The target is an ECF-subfamily RNA polymerase sigma-70 factor from Cytophagales.

Target sequence: MLDNQVNLLVKRIINKEKEAFEIVFNEYYKALCNYAFRFLDEYEEAEEIVQDVFVKFWEKCDTIAEDSSLKSYLYRSVHNTCLNHIKHLKVRDSYRQHIIDQMEHAEEANYEGDEGKNIQAEIYKAIDELPPQCKKIFKLSRFEGLKYQEIADHMGLSIKTIEVQMGKALRVLRESLKEFKR

Starting minibinder sequence: SREELAARLRARVRSEVAAASRGGSRRERRRRIRKAQRVLHLIRLLFPDSDLEELQEEVDIVADEVN

Here is the predicted structure of the unmutated complex.
């Protein structure tokens, strides 16, 4: 059963086997970056957070309980690191608090699964390339689930501006993903 | 791909080194160098056969300048 192979991987990690670390990294890296990107402005920031989490994970992996869920451990580690990062951002308190609230409501169902990994990677890359205001508005609407009026209030913009920026974002994303007929 | 990841990690090391060379407070420059060293460590874990001598030297040169 697959559970047996997962248990063996945890034991190999606890024993600081480098090949086991590589397997875990390759399995979770992209998914963890996508998760972090929901709460961060730039995909590069997400990658940096996840990279730091993996360095710390390697340093402490021999202290992990043998019955641990690696997935849960890594997602919680990324979540907490993002939260600390966001708490120290130089942004409006209302914006910071809103992101923190959204993180508190994030569930494991938000974990990136194996579904459509190639097309998900292209979507996230295209989102990262959006103009900054456009990207922020898109992420607040699509990833954080804010209604347009809530985004407008939060950013000090009109709801019409939010609508225009979302239209722009969708157009850019359609063009960027044309190869996948989307 | 594995090769694209390696390239991105190497680029991150160089980006941190370049930022440290451009200036800022000594504390900020040291922070950048520590980040570069941490990413180098990750590359060694993931790509143990990689030749990192040149990249390590690039980091070491700037590290000496900020000390």
């Amino acid at each position: 059963m697959l559970d047996n192979q997962v248990n063996l991987l945890v034991k190999r990690i606890i024993n600081k086997e480098k090949e086991a670390f590589e397997i875990v990294f390759n399995e979770y890296y992209k998914a963890l970056c996508n998760y972090a990107f929901r709460f961060l402005d730039e995909y590069e920031e997400a990658e940096e957070i996840v990279q730091d989490v993996f360095v710390k994970f390697w340093e402490k992996c021999d202290t992990i309980a043998e019955d641990s869920s690696l997935k849960s451990y890594l997602y919680r580690s990324v979540h907490n690191t993002c939260l600390n990062h966001i708490k120290h951002l130089k942004v409006r308190d209302s914006y910071r608090q809103h992101i923190i609230d959204q993180m508190e409501h994030a569930e494991e169902a938000n974990y990136e699964g194996d579904e459509g990994k190639n097309i998900q990677a292209e979507i996230y890359k295209a989102i990262d390339e959006l103009p900054p205001q456009c990207k922020k508005i898109f992420k607040l609407s699509r990833f954080e689930g804010l209604k347009y009026q809530e985004i407008a209030d939060h950013m000090g913009l009109s709801i019409k501006t939010i609508e225009v920026q979302m239209g722009k974002a969708l157009r850019v994303l359609r063009e960027s993903l044309k190869e996948f007929k989307r | 791909s594995r090769e694209e990841l390696a390239a991105r990690l190497r680029a991150r090391v160089r980006s941190e080194v370049a930022a440290a060379s451009r200036g800022g407070s000594r504390r900020e420059r040291r922070r950048r160098i520590r980040k570069a060293q941490r990413v180098l460590h990750l590359i060694r874990l993931l790509f143990p056969d990689s030749d990192l001598e040149e990249l390590q030297e690039e980091v070491d040169i700037v590290a000496d300048e900020v000390n």

All structures and binding outcomes here are computed, and none has been checked by experiment.

## Candidate 1: R12→D

Binder R12, on helix 1, lies against target E48 in a salt bridge and hydrogen-bonds to target Q51. Is R12→D a gain or a loss for binding, in your view?

Prediction: Seemingly a large loss. No reliable bound arrangement emerges. Aspartate probably lacks arginine's reach and turns attraction to target E48 into repulsion. The starting design remains the parent sequence, on which new mutations are made.

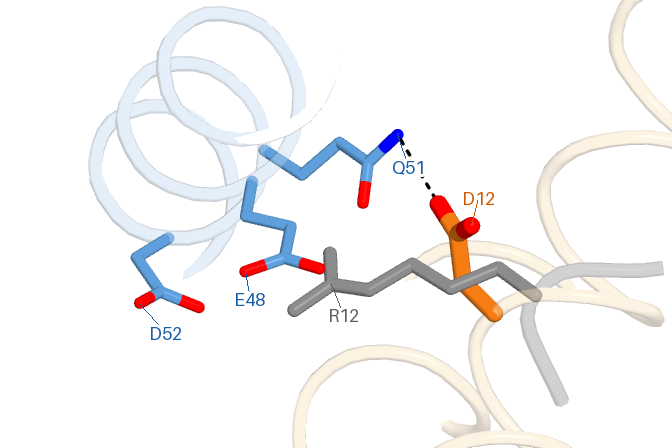
R12→D, with the old side chain gray, the new one orange, and target E48, Q51 and D52 blue. Throughout, dashed lines are the polar contacts of just the one model drawn; the description keeps to bonds found in a majority of the models.

## Candidate 2: V17→A

Binder V17, on helix 1, has no consistent contact with the target. Is binding lower or higher after V17→A?

Prediction: Higher. Alanine makes no consistent contact either, so the interface does not explain the gain, though alanine's greater preference for helices may help. A17 enters the parent sequence.

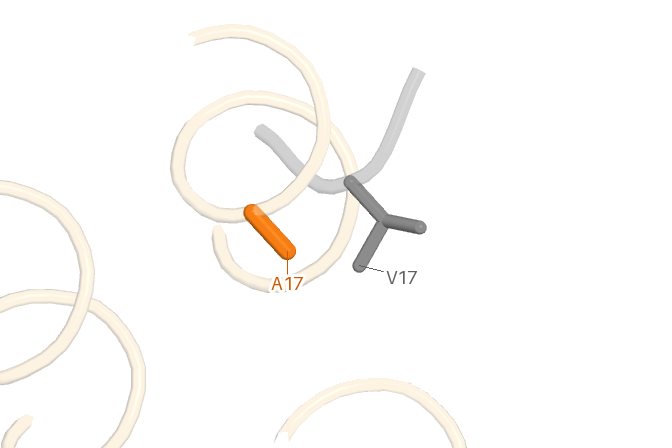
V17→A, with no target residue near enough to draw.

## Candidate 3: L42→K

Binder L42, on helix 2, nestles against target F21, F25, Q51 and V55. Would you tag L42→K as better, worse or a tie?

Prediction: Worse. Lysine still touches target V55, hydrogen-bonds to Q51 and forms a salt bridge with D52, but leaves the phenylalanines. The binder shifts, and its R12 trades packing and hydrogen bonds at target E48 and Q51 for a salt bridge with E44. The new polar contacts apparently cannot repay the lost hydrophobic packing, and L42 stays.

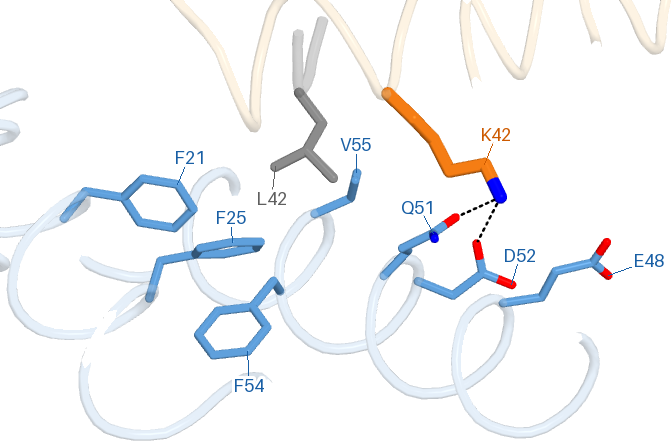
L42→K beside target F21, F25, Q51, D52 and V55.

## Candidate 4: K35→R and R38→T

On binder helix 2, K35 forms a salt bridge with target D52, while R38 rests on target V55. How would you describe the impact of K35→R with R38→T?

Prediction: Negative, most likely. Binder R35 pairs with target E48 instead, and binder T38 touches target D52 and V55. Binder R12 loses its bridge to target D52, and binder E16 nears the like-charged target E44. Poorer charge pairing may be responsible, but this candidate cannot separate the mutations. Neither is kept.

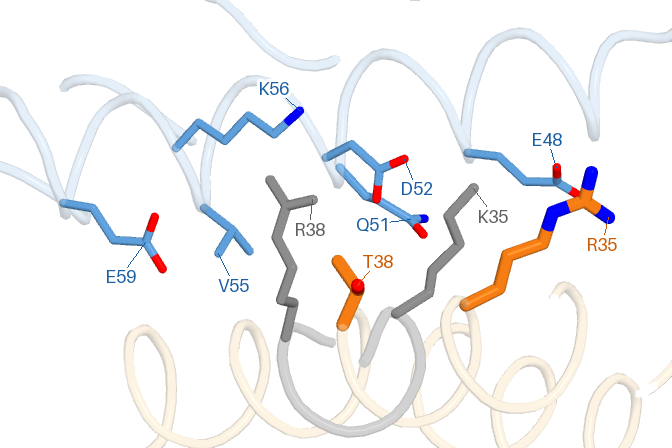
K35→R and R38→T with target E48, D52, V55 and their neighbors.

## Candidate 5: K35→R

The parent sequence still pairs binder K35 with target D52. Is K35→R alone an upgrade?

Prediction: No, a downgrade. Arginine finds no lasting partner here, and binder R12 again loses its bridge to target D52. This mutation is unfavorable even without R38→T, perhaps because arginine's broad tip fits less well than lysine's despite the same charge. K35 stays.

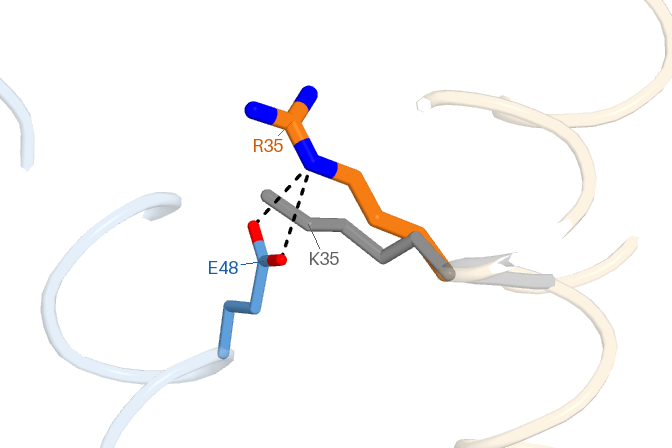
K35→R near target E48, with the old binder laid onto the new pose.

## Candidate 6: R38→Y and L42→V

Binder R38 and L42 both touch target V55, and the leucine also meets target F21, F25 and Q51. Would you call R38→Y with L42→V a gain or a loss?

Prediction: Seemingly a heavy loss. The binder cannot be placed with confidence. Valine may be too short for the aromatic patch, or tyrosine may crowd its surroundings, but neither can be singled out. Both are dropped.

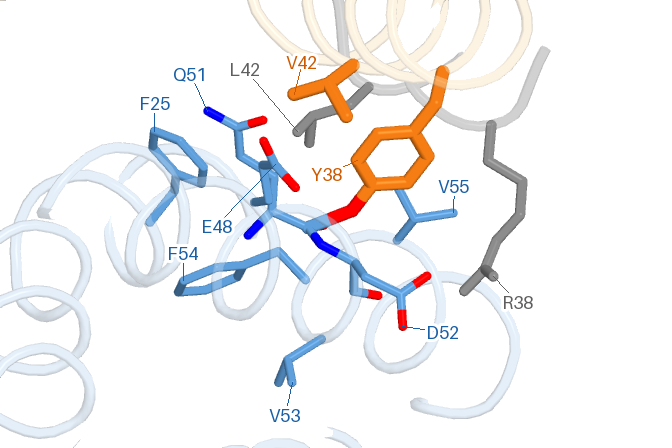
R38→Y and L42→V among target residues including F25, Q51, D52 and V55.

## Candidate 7: S15→R

Binder S15 sits on helix 1 without a regular partner on the target. Is binding lower or higher after S15→R?

Prediction: Much higher. Arginine forms salt bridges with target E44 and E48. Reaching these acids with a long, positive side chain seems to outweigh approaching the positive target R142. R15 joins A17 in the parent sequence.

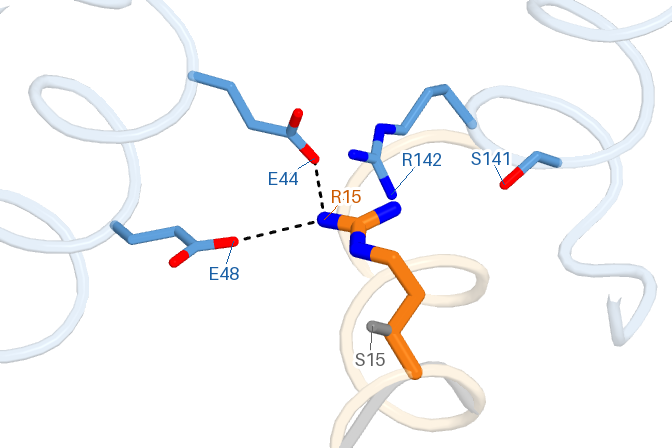
S15→R with target E44, E48, S141 and R142, the old binder laid onto the new pose.

## Candidate 8: L9→Q

Binder L9, on helix 1, leans against target Q51. Which tag suits L9→Q: better, worse or tie?

Prediction: Worse, by far. No convincing complex forms, so there are no new contacts to explain why. Flexible, polar glutamine may fill this space less snugly than leucine. L9 is retained.

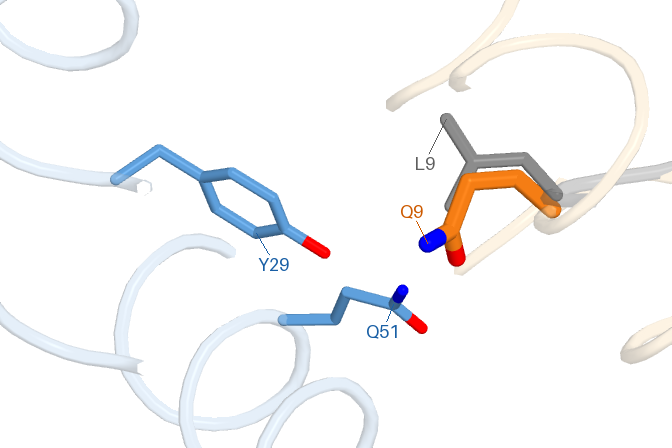
L9→Q near target Y29 and Q51, with the variant laid onto the earlier design's pose.

## Candidate 9: K35→Y

Binder K35 lies against target D52 and pairs with its charge. How would you describe the impact of K35→Y on binding?

Prediction: Strongly negative, most likely. The binder has no dependable placement. Bulky, neutral tyrosine cannot make the salt bridge, and together with the arginine result this suggests that both charge and shape matter here. K35 stays.

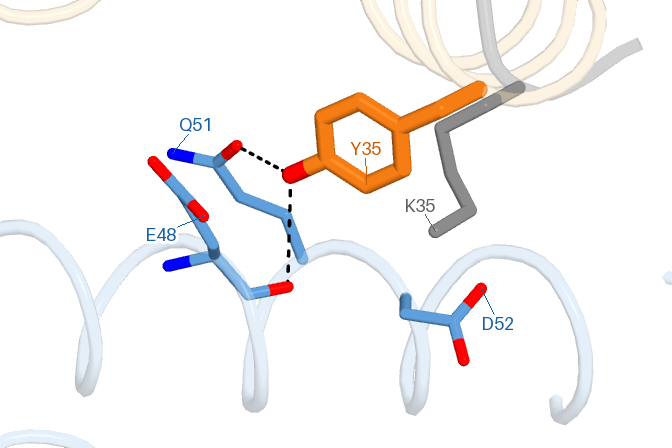
K35→Y beside target E48, Q51 and D52.

## Candidate 10: L5→K

Binder L5, early in helix 1, sits against the rings of target F25 and Y29. Is L5→K an upgrade?

Prediction: No, a steep downgrade. Lysine still touches target Y29 but loses F25. As at binder position 42, a charged side chain seems a poor cover for this aromatic surface. The parent sequence keeps L5.

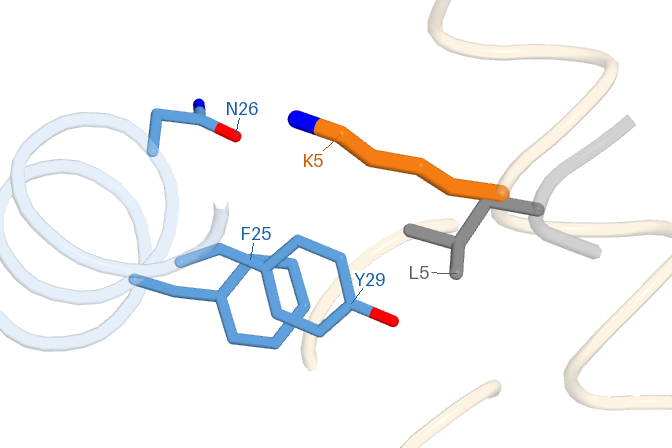
L5→K with target F25, N26 and Y29.

## Candidate 11: R8→V

Binder R8, on helix 1, rests against target E47 and F143, forming a salt bridge with the former and a hydrogen bond with target Y124. Do you expect a gain or a loss from R8→V?

Prediction: Seemingly a loss. Valine retains only the contact with target F143, which binder A7 now also touches. Giving up the salt bridge and hydrogen bond is the likely cost, and R8 remains.

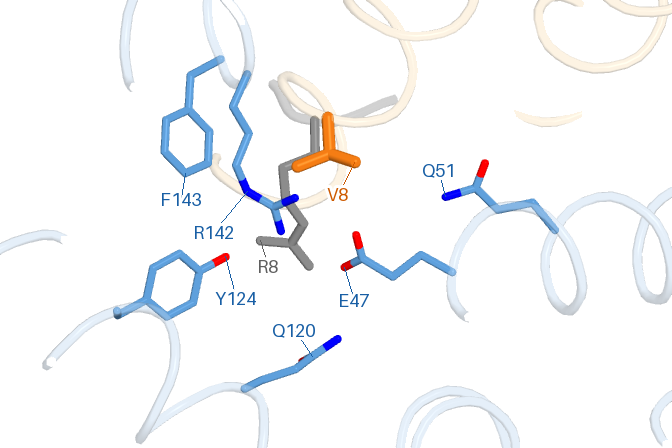
R8→V with target E47, Y124, F143 and nearby residues.

## Candidate 12: L46→V and D64→R

Binder L46, on helix 2, touches target F21, E22 and F25, while binder D64, on helix 3, has no persistent target contact. Is binding lower or higher after L46→V with D64→R?

Prediction: Higher. Valine keeps the target phenylalanines but leaves E22, binder R64 finds no regular partner, and binder R2 gains a hydrogen bond to target N26. A smaller side chain may fit better, or extra positive charge may suit this acidic site, but the credit cannot be divided. Both mutations enter the parent sequence.

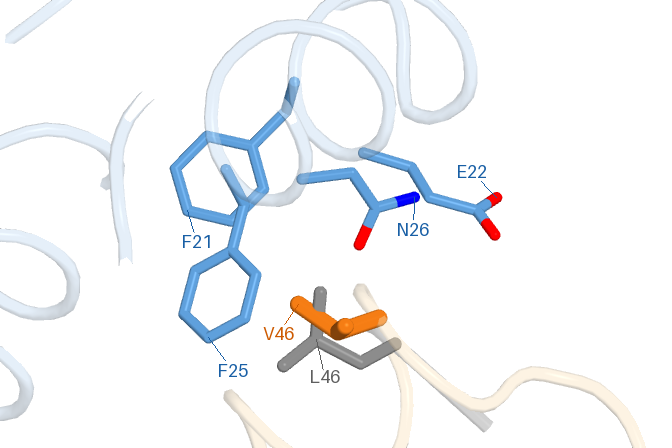
L46→V beside target F21, E22, F25 and N26.

## Candidate 13: V39→I

Binder V39, on helix 2, does not consistently meet the target. Is V39→I better, worse or a tie?

Prediction: Tie. The larger isoleucine just grazes target Q51, D52 and V55, probably too lightly to matter. V39 stays.

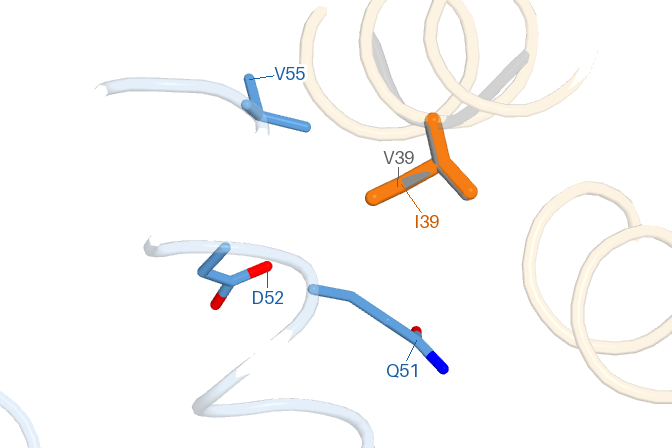
V39→I near target Q51, D52 and V55.

## Candidate 14: R15→K

Binder R15 forms salt bridges with target E44 and E48. Is binding lower or higher after R15→K?

Prediction: Neither; essentially the same. Lysine bridges the same acids, suggesting that positive charge and reach matter more here than the shape of the tip. The parent sequence keeps R15.

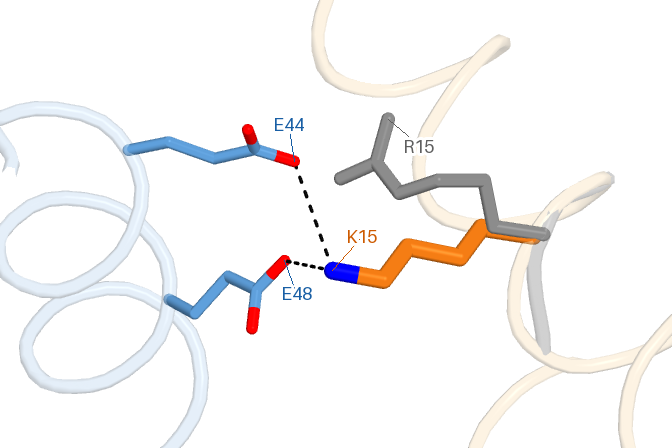
R15→K with target E44 and E48, the old binder laid onto the new pose.

## Candidate 15: H41→D

Binder H41, on helix 2, rests on target W58. What impact would you expect from H41→D?

Prediction: Negligible, most likely. Aspartate makes no sustained target contact, so the histidine's contact appears to contribute little. The mutation is not carried forward.

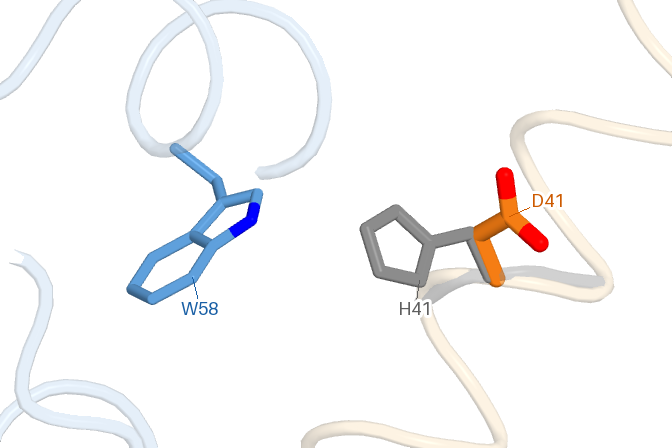
H41→D beside target W58.

## Candidate 16: L9→H

Binder L9 still lies against target Q51. Is L9→H an upgrade?

Prediction: No, more of a sidegrade. Histidine touches target Y29 as well as Q51. Binder R12, R15 and L42 gain packing against target Q51, E44 and F54 respectively, but binder L5 and L42 lose target F25. These changes may cancel, with the flat ring perhaps filling the space as glutamine cannot. L9 stays.

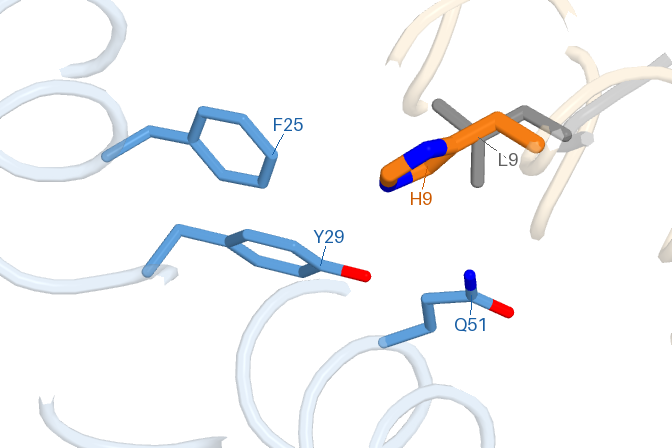
L9→H with target F25, Y29 and Q51.

## What the predictions favor

The best design is candidate 12, which carries S15→R, V17→A, L46→V and D64→R. It is predicted to bind far better than the start, with a confidently modelled interface.

Final sequence: SREELAARLRARVRREAAAASRGGSRRERRRRIRKAQRVLHLIRLVFPDSDLEELQEEVDIVAREVN

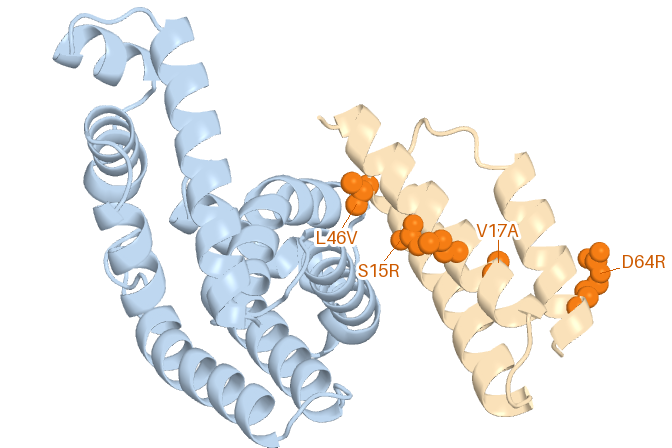
The whole final complex, with the target pale blue, the binder pale orange, and side chains that differ from the start as orange spheres.

The predictions favor hydrophobic side chains over the target's aromatic patch of F21, F25, Y29 and W58. Binder L5, L42, L45 and V46 supply them. Nearby, binder position 9 accepts leucine or histidine against target Q51.

Along the target's acidic stretch, they favor long, positive side chains. Binder R8 pairs with target E47, binder R12 engages target E48, Q51 and D52, and arginine or lysine at binder position 15 reaches target E44 and E48. Lysine is the best of the residues tried at binder position 35, opposite target D52. Binder R2 and R38 add salt bridges to target E22 and E59, though neither is tested alone.

The binder changes to avoid, by these predictions, are lysine at 5 or 42, valine at 8, glutamine at 9, aspartate at 12, and arginine or tyrosine at 35, along with the combination of R38→Y and L42→V. Binder positions 39 and 41 tolerate the mutations tried, and alanine is favored over valine at 17 even without a direct contact.